Mutating a minibinder against an outer membrane beta-barrel protein

The target is an outer membrane protein beta-barrel domain-containing protein from a candidate division KSB1 bacterium.

Target sequence: MKNCRRMTAVLCALVLLTLANWPRAAHAQERQIRRTWGVSTYLQTAPINLVIPIWVTQQVVLAPLVNFNYLENSATTIGGGVALRIYPVMERVAPYWGVRAQAATVIPSGGGGSATGYAAAIYFGGEFFINPKFSLGVEPGVTVTLPPYSGPINVTTATVMVATVHF

Starting binder: MEEFEEYLEELRELAKDDPEVAKEAIQLLFLLNNFNFFGSSQDQESVRKQIIELVEKYREKKKQ

Here is the predicted structure of the unmutated complex.
Amino acid sequence: MKNCRRMTAVLCALVLLTLANWPRAAHAQERQIRRTWGVSTYLQTAPINLVIPIWVTQQVVLAPLVNFNYLENSATTIGGGVALRIYPVMERVAPYWGVRAQAATVIPSGGGGSATGYAAAIYFGGEFFINPKFSLGVEPGVTVTLPPYSGPINVTTATVMVATVHF
Amino acid sequence: MEEFEEYLEELRELAKDDPEVAKEAIQLLFLLNNFNFFGSSQDQESVRKQIIELVEKYREKKKQ
């Protein structure tokens, strides 16, 4: 009884301690890399998503994202997520790999309520820094999509192009 | 030609009257919108075909 709660509390504390180390990674970012954050958009998908890459360390990016899609007479979708990007090397051509998790709520225009689905992806790519503030990337990946109401799982592959302005 | 948009409008009308249609519709609309964000045109076409099939299925049932 109390031992189970202590084990749960220890696990929660370990998770919180892991998250607390995040500020230290942000400080390393300030010392070595001139890029601390950016704004990205996906060029091959419409409509445009907004992605905010944040350099947590010299090699690790945590990127919150939001998406919005309005189809008149059909549905509105509002979503968001987080992406993790890991760069083995940081050069003018910077390869990376990562994972992405998203949730989106679909609101049909005819009423009947809304429902939420999820998606997760594994990807890799390369980012080419045209100059210190601007880069273009190519990002192949695999996405698993989980529709609302436990609908059929969908697995897709896609390659997207990404433009990023760095600050 | 905007035949698919006509199917979407019909789907919306069918979903108003039948909760089962609404459930199936929202699953397909979710997939349709996600493909627009993640970008496979072949997968989009499959979802569009499924929407058309859904509308035709319930169109035939509406007299019953």
């Amino acid at each position: 009884m109390k031992n189970c709660r202590r084990m749960t509390a220890v696990l929660c504390a370990l998770v919180l301690l892991t998250l607390a180390n995040w500020p230290r990674a942000a400080h390393a970012q300030e010392r070595q890399i001139r890029r601390t954050w950016g704004v990205s958009t996906y060029l091959q998908t419409a409509p445009i998503n907004l992605v905010i890459p944040i350099w947590v360390t010299q090699q690790v990016v945590l990127a919150p994202l939001v998406n919005f899609n309005y189809l008149e007479n059909s549905a509105t979708t509002i979503g968001g997520g987080v992406a993790l990007r890991i760069y083995p090397v940081m050069e003018r051509v910077a390869p990376y790999w990562g994972v992405r998790a998203q949730a989106a709520t679909v609101i049909p225009s005819g009423g009947g309520g809304s429902a939420t689905g999820y998606a997760a992806a594994i990807y890799f790519g390369g980012e080419f820094f045209i100059n210190p503030k601007f880069s273009l990337g190519v990002e192949p990946g695999v996405t698993v999509t989980l529709p609302p109401y436990s609908g059929p799982i969908n697995v897709t592959t896609a390659t997207v192009m990404v433009a990023t302005v760095h600050f | 030609m905007e035949e698919f948009e006509e199917y979407l409008e019909e789907l919306r009308e069918l979903a108003k009257d039948d909760p089962e249609v609404a459930k199936e519709a929202i699953q397909l609309l979710f997939l349709l919108n996600n493909f627009n964000f993640f970008g496979s045109s072949q997968d989009q076409e499959s979802v569009r075909k499924q929407i058309i099939e859904l509308v035709e299925k319930y169109r035939e049932k509406k007299k019953q």

Every structure and outcome here is a prediction, and none rests on a binding measurement.

Q: In the binder's second helix, Ile26 lies against target Val106, Pro108, Ser114, Ala115 and Tyr149. What does Ile26 to Lys do?

A: The mutation is computed to be favorable, and this design becomes the reference, on which the next round builds. Lysine keeps Pro108, Ala115 and Tyr149 and adds hydrogen bonds to Tyr149 and the backbone of target Gly112 and Gly113. Its carbon chain probably preserves packing while its amine reaches the loop's carbonyls.

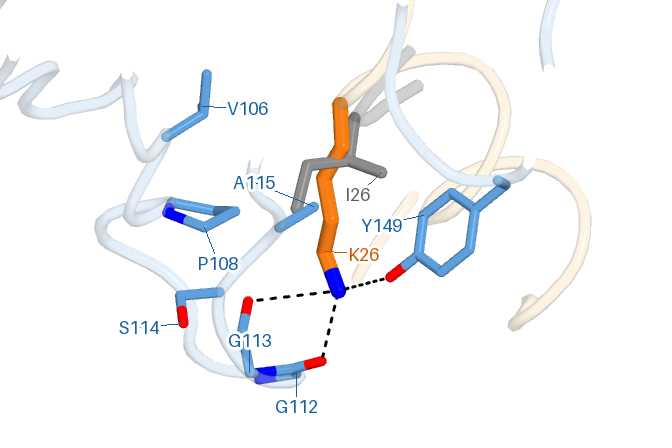
Ile26 to Lys near target Pro108, Gly112, Gly113 and Tyr149, with the old side chain gray, the new one orange and target residues blue. Dashes in these pictures mark polar contacts in a single prediction; only those that persist from model to model count as bonds in the text.

Q: Binder Phe30 spans target Ala104, Val106, Gly117, Tyr118, Thr145, Pro147 and Pro148. Binder Asn33 meets target Thr77, and binder Phe37 meets target Tyr42, Pro47, Asn49 and Asn67. How do Phe30 to Asn, Asn33 to Thr and Phe37 to Leu fare together?

A: The variant scores far below the reference and cannot be placed reliably on the target. Losing the broad ring at 30 is a plausible cause, though the three mutations cannot be separated.

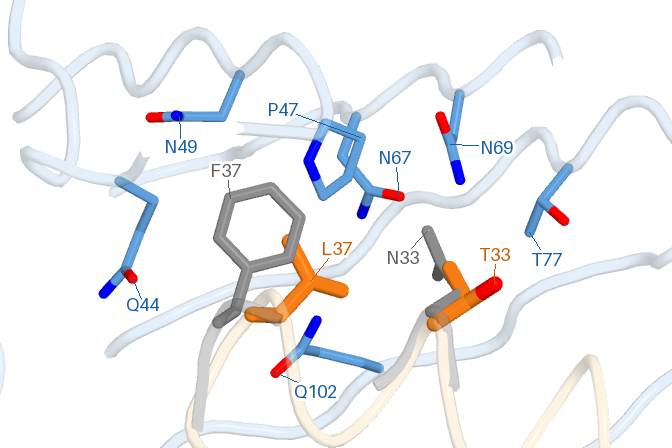
Phe37 to Leu and Asn33 to Thr, overlaid on the earlier pose near target Pro47, Asn49, Asn67 and Thr77.

Q: Binder Leu31, next to Phe30, touches target Thr145 and Pro147. What follows from Phe30 to Ser, Leu31 to Glu and Phe37 to Tyr?

A: This is a much poorer predicted binder, with no trustworthy pose. A small hydroxyl and a charge may be poor replacements for two neighboring hydrophobic groups.

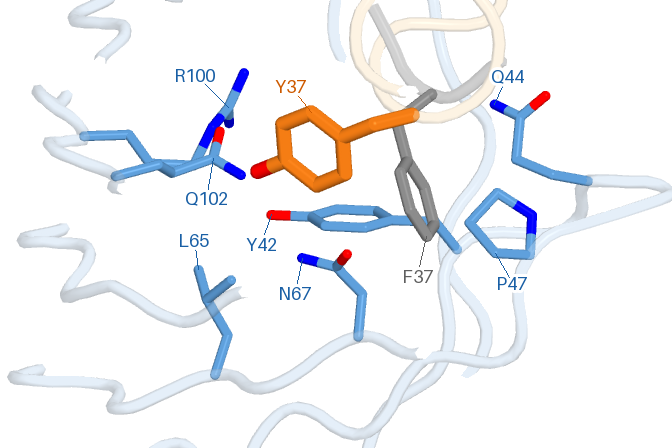
Phe37 to Tyr, overlaid on the earlier pose near target Tyr42, Pro47, Asn67 and Gln102.

Q: Binder Gln27 hydrogen-bonds to the backbone of target Pro148. What about Gln27 to Arg?

A: It is computed to be unfavorable. Arginine lies against target Pro147 and Pro152 but gives up the hydrogen bond, and binder Lys26 loses its bond to target Gly113. The new packing may not repay those losses.

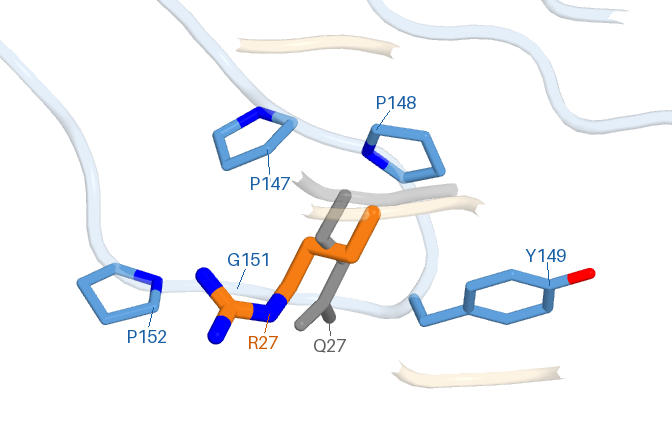
Gln27 to Arg beside target Pro147, Pro148 and Pro152.

Q: Leu8, in the binder's first helix, touches target Ser74, and binder Asn36 touches target Pro47, as Phe37 does. What comes of Leu8 to Trp, Asn36 to Met and Phe37 to Trp?

A: The variant scores about level with the reference, which stays. Trp8 hydrogen-bonds to Ser74, Met36 meets target Ala46, and Trp37 reaches target Leu65, Val66 and Gln102, while a few contacts elsewhere disappear. There seems to be room for bulk here, but little reward.

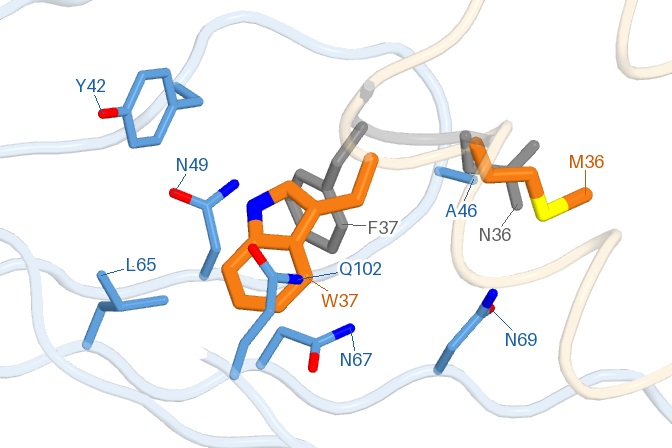
Phe37 to Trp and Asn36 to Met near target Ala46, Asn49, Leu65 and Gln102.

Q: Binder Leu29 rests on target Val106, as Phe30 does, and Gly39, in a binder loop, grazes target Thr156 and Ala158. How do Leu29 to Asp, Phe30 to Gln and Gly39 to Trp do?

A: They are computed to be strongly unfavorable, and the pose becomes uncertain. Polar groups may suit the surface around Val106 badly, and tryptophan could also strain the loop.

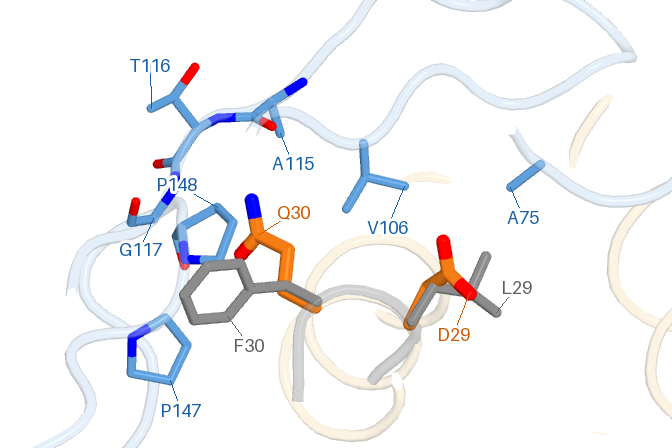
Phe30 to Gln and Leu29 to Asp, overlaid on the earlier pose near target Val106, Gly117 and Pro147.

Q: Binder Phe38 sits among target Tyr42, Arg100, Gln102 and Val160, while binder Gln27 and Phe30 share target Pro148. What happens with Gln27 to Tyr, Phe30 to Ile and Phe38 to Leu?

A: The design falls far below the reference, with no dependable pose. Isoleucine and leucine are hydrophobic, so ring size and shape may matter too. Every variant that replaces Phe30 has fared this way, although each carries other mutations.

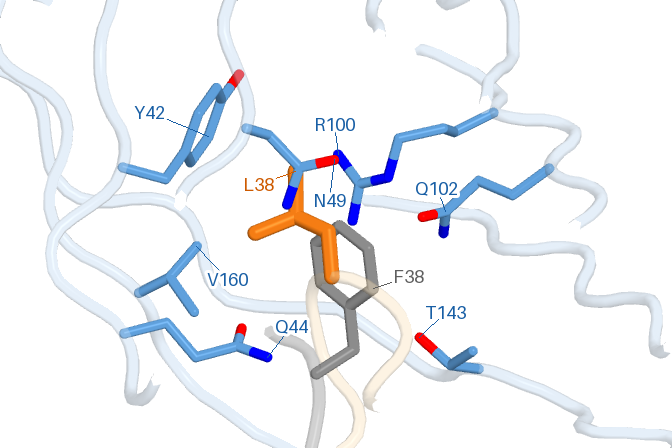
Phe38 to Leu among target Tyr42, Arg100, Gln102 and Val160.

Q: Binder Gln27 bonds to target Pro148, and binder Asn36 and Phe37 flank target Pro47, with the ring also on Asn49 and Asn67. What do Gln27 to Arg, Asn36 to Gln and Phe37 to Gln bring?

A: A much better predicted binder results, and all three mutations enter the reference. Gln36 hydrogen-bonds to target Asn69 and Gln37 to Asn49, both still touching Pro47, while Arg27 rests on target Pro147. Since Arg27 alone was unfavorable, the glutamines probably supply the gain by pairing their amides with the target's asparagines.

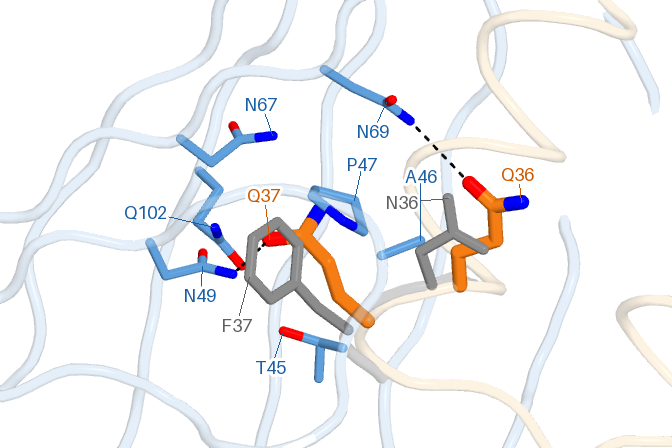
Phe37 to Gln and Asn36 to Gln near target Pro47, Asn49, Asn67 and Asn69.

Q: Binder Arg12 bonds to the backbone of target Asn73, binder Lys26 to target Gly112 and Tyr149, and binder Gln36 to target Asn69. How do Arg12 to Lys, Lys26 to Leu and Gln36 to Asn compare?

A: Together they score far below the reference. All three positions keep some packing but lose their hydrogen bonds. Leucine has no side-chain donor and asparagine may be too short, though each one's share is unknown.

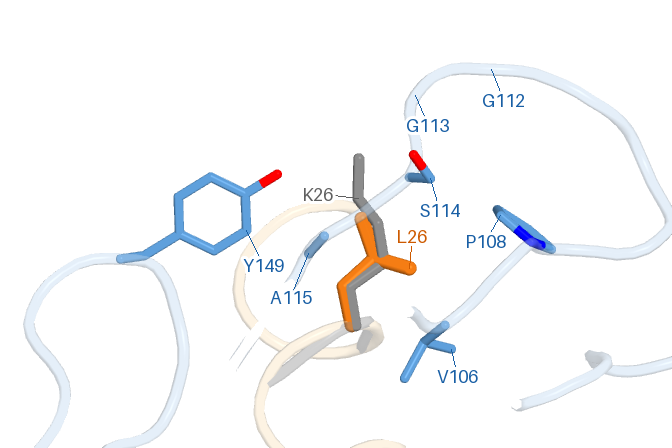
Lys26 to Leu near target Val106, Pro108, Gly112 and Tyr149.

Q: Binder Glu5 has no steady target partner, binder Glu9 hydrogen-bonds to target Asn73, and binder Phe38 lies by target Arg100 and Gln102. What is the effect of Glu5 to Gln, Glu9 to Lys and Phe38 to Tyr?

A: The prediction hardly moves, and the reference stays. Tyr38 adds hydrogen bonds to Arg100 and Gln102, Lys9 loses the one to Asn73, and Gln5 only brushes target Glu72. The added bonds bring no evident net gain.

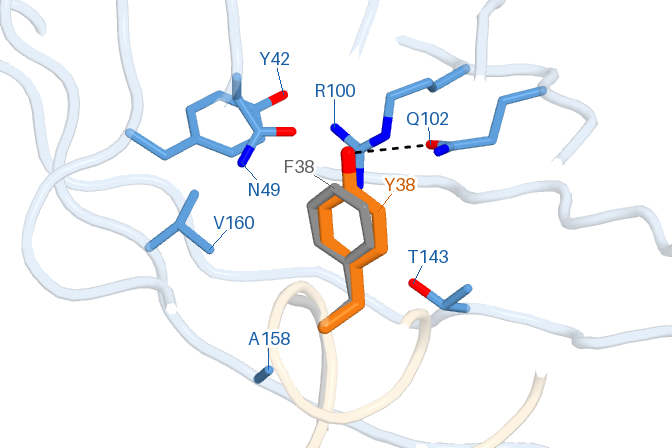
Phe38 to Tyr among target Tyr42, Arg100 and Gln102.

Q: What about Glu9 to Lys alone, at the binder's hydrogen bond to target Asn73?

A: It is computed to be about neutral and is not kept. Lysine still touches Asn73, and binder Arg12 switches its bond from that residue's backbone to its side chain. The charge at 9 appears to matter little.

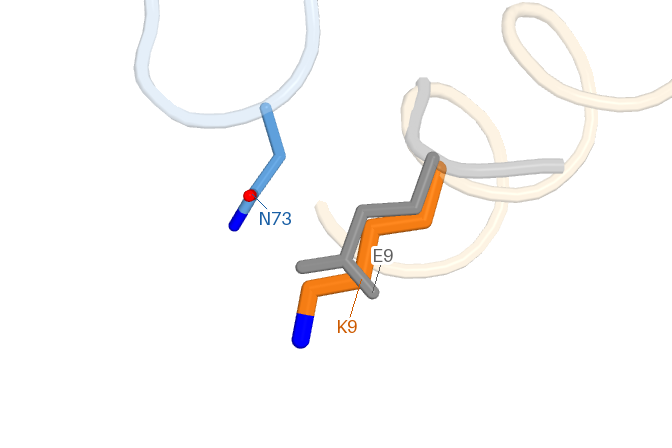
Glu9 to Lys beside target Asn73.

Q: Binder Leu8 rests against target Ser74. How does Leu8 to Asp fare?

A: It gives a far poorer predicted binder. Aspartate touches Ser74 and Asn73, while binder Glu9 loses hold of Asn73. That scarcely explains so large a drop, but a short, charged side chain may unsettle the first helix where leucine and tryptophan fit.

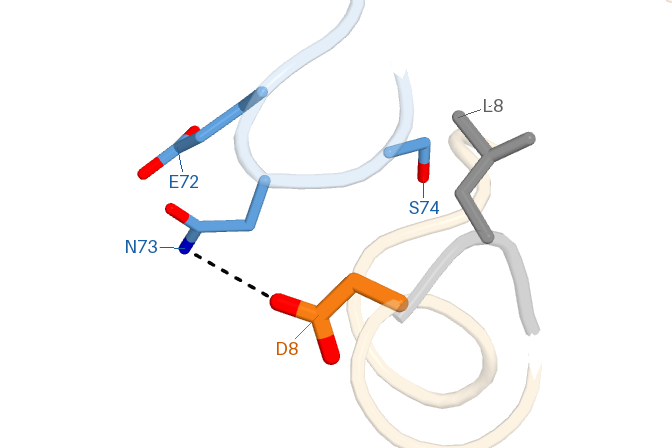
Leu8 to Asp near target Glu72, Asn73 and Ser74, with the old binder overlaid on the new pose.

Q: Binder Lys16 grazes target Gly110, binder Leu31 sits on target Pro147, and binder Asn33 bonds to target Asn67 and Asn69. What do Lys16 to Leu, Leu31 to Thr and Asn33 to Asp do?

A: The variant scores much like the reference and is set aside. Leu16 and Thr31 make only glancing contact, and Asp33 keeps the bond to Asn69. New bonds from binder Arg27 to the backbone of target Pro148 and Tyr149 may offset the losses.

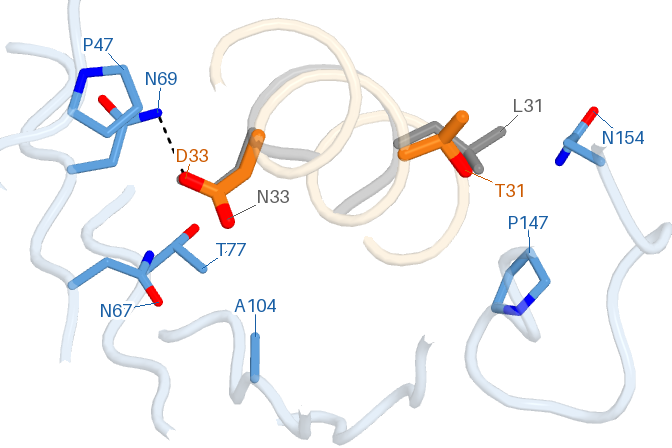
Asn33 to Asp and Leu31 to Thr near target Asn67, Asn69 and Pro147.

Q: With binder Leu31 on target Pro147, what does Leu31 to Glu do by itself?

A: This mutation is computed to be unfavorable. Glutamate still touches the proline, but binder Phe38 loses target Gln102 and its backbone bond to target Thr156. A charge may be costly against a nonpolar ring that accepted neutral threonine.

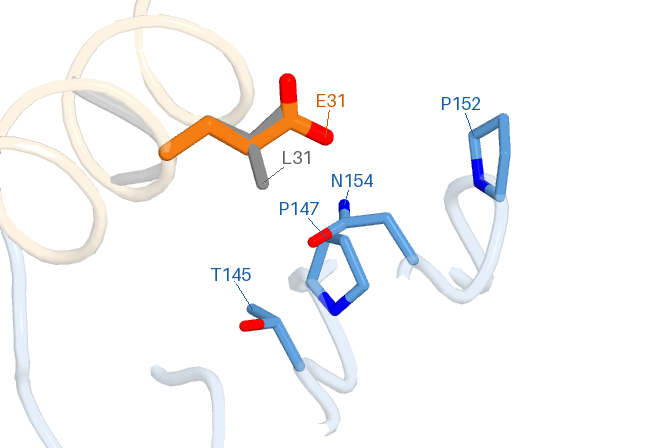
Leu31 to Glu near target Thr145, Pro147 and Asn154.

Q: Binder Asn34 touches and hydrogen-bonds to target Thr145, binder Glu9 bonds to target Asn73, and binder Phe38 lies against target Tyr42, Arg100 and Gln102. What comes of Glu9 to Lys, Asn34 to Met and Phe38 to Tyr?

A: The design scores above the reference and replaces it, carrying all three forward. Lys9 touches Asn73, Met34 lies on Thr145 without a hydrogen bond, and Tyr38 bonds to Tyr42, Arg100 and Gln102. Lys9 and Tyr38 brought no gain earlier, which points to methionine's nonpolar packing, perhaps together with Tyr38, but Met34 is not tried alone.

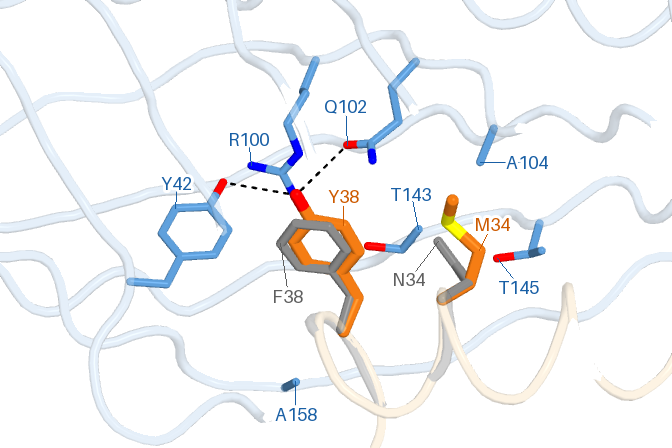
Phe38 to Tyr and Asn34 to Met near target Tyr42, Arg100, Gln102 and Thr145.

Q: Binder Lys23 lies against target Tyr149. What about Lys23 to Val?

A: The result is a poorer predicted binder, so lysine stays. Valine still touches Tyr149, but binder Arg27 shifts from target Pro147 toward that tyrosine, and binder Gln37 loses its bond to target Asn49. A short, branched side chain may cover the ring less well and suit the helix less.

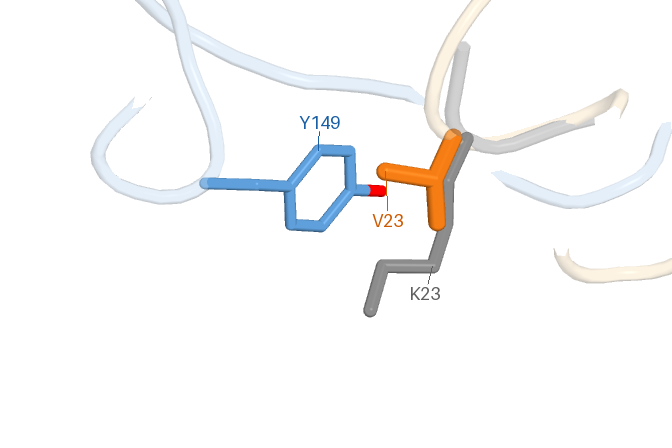
Lys23 to Val beside target Tyr149.

The best design comes from round 15 and is a far better predicted binder than the start, with a confidently modelled interface. It carries Lys9, Lys26, Arg27, Met34, Gln36, Gln37 and Tyr38.

Final binder: MEEFEEYLKELRELAKDDPEVAKEAKRLLFLLNMFQQYGSSQDQESVRKQIIELVEKYREKKKQ

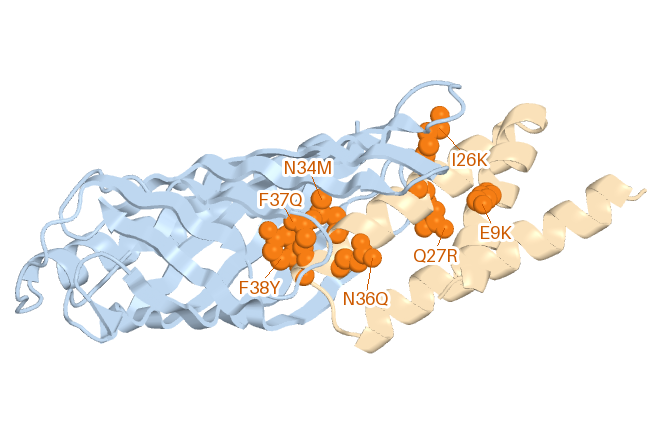
The final complex, with the target pale blue, the binder pale orange and the side chains that differ from the start as orange spheres.

The predictions favor a binder whose second helix carries most of the interface. They favor phenylalanine at 30, over target Ala104, Gly117 and Pro147, with leucines at 29 and 31 beside it, and lysines at 23 and 26 by target Tyr149 and the Gly112 loop. On evidence from combined mutations, they also favor glutamines at 36 and 37 facing target Asn69 and Asn49, methionine at 34 on target Thr145, and an aromatic ring at 38 by target Arg100 and Gln102.

Binder position 9 accepts either charge, and Arg27 is carried along without a benefit of its own being shown. The predictions argue against aspartate at 8, glutamate at 31 and valine at 23. Less directly, they warn against replacing Phe30 or giving up the hydrogen bonds at 12, 26 and 36 together.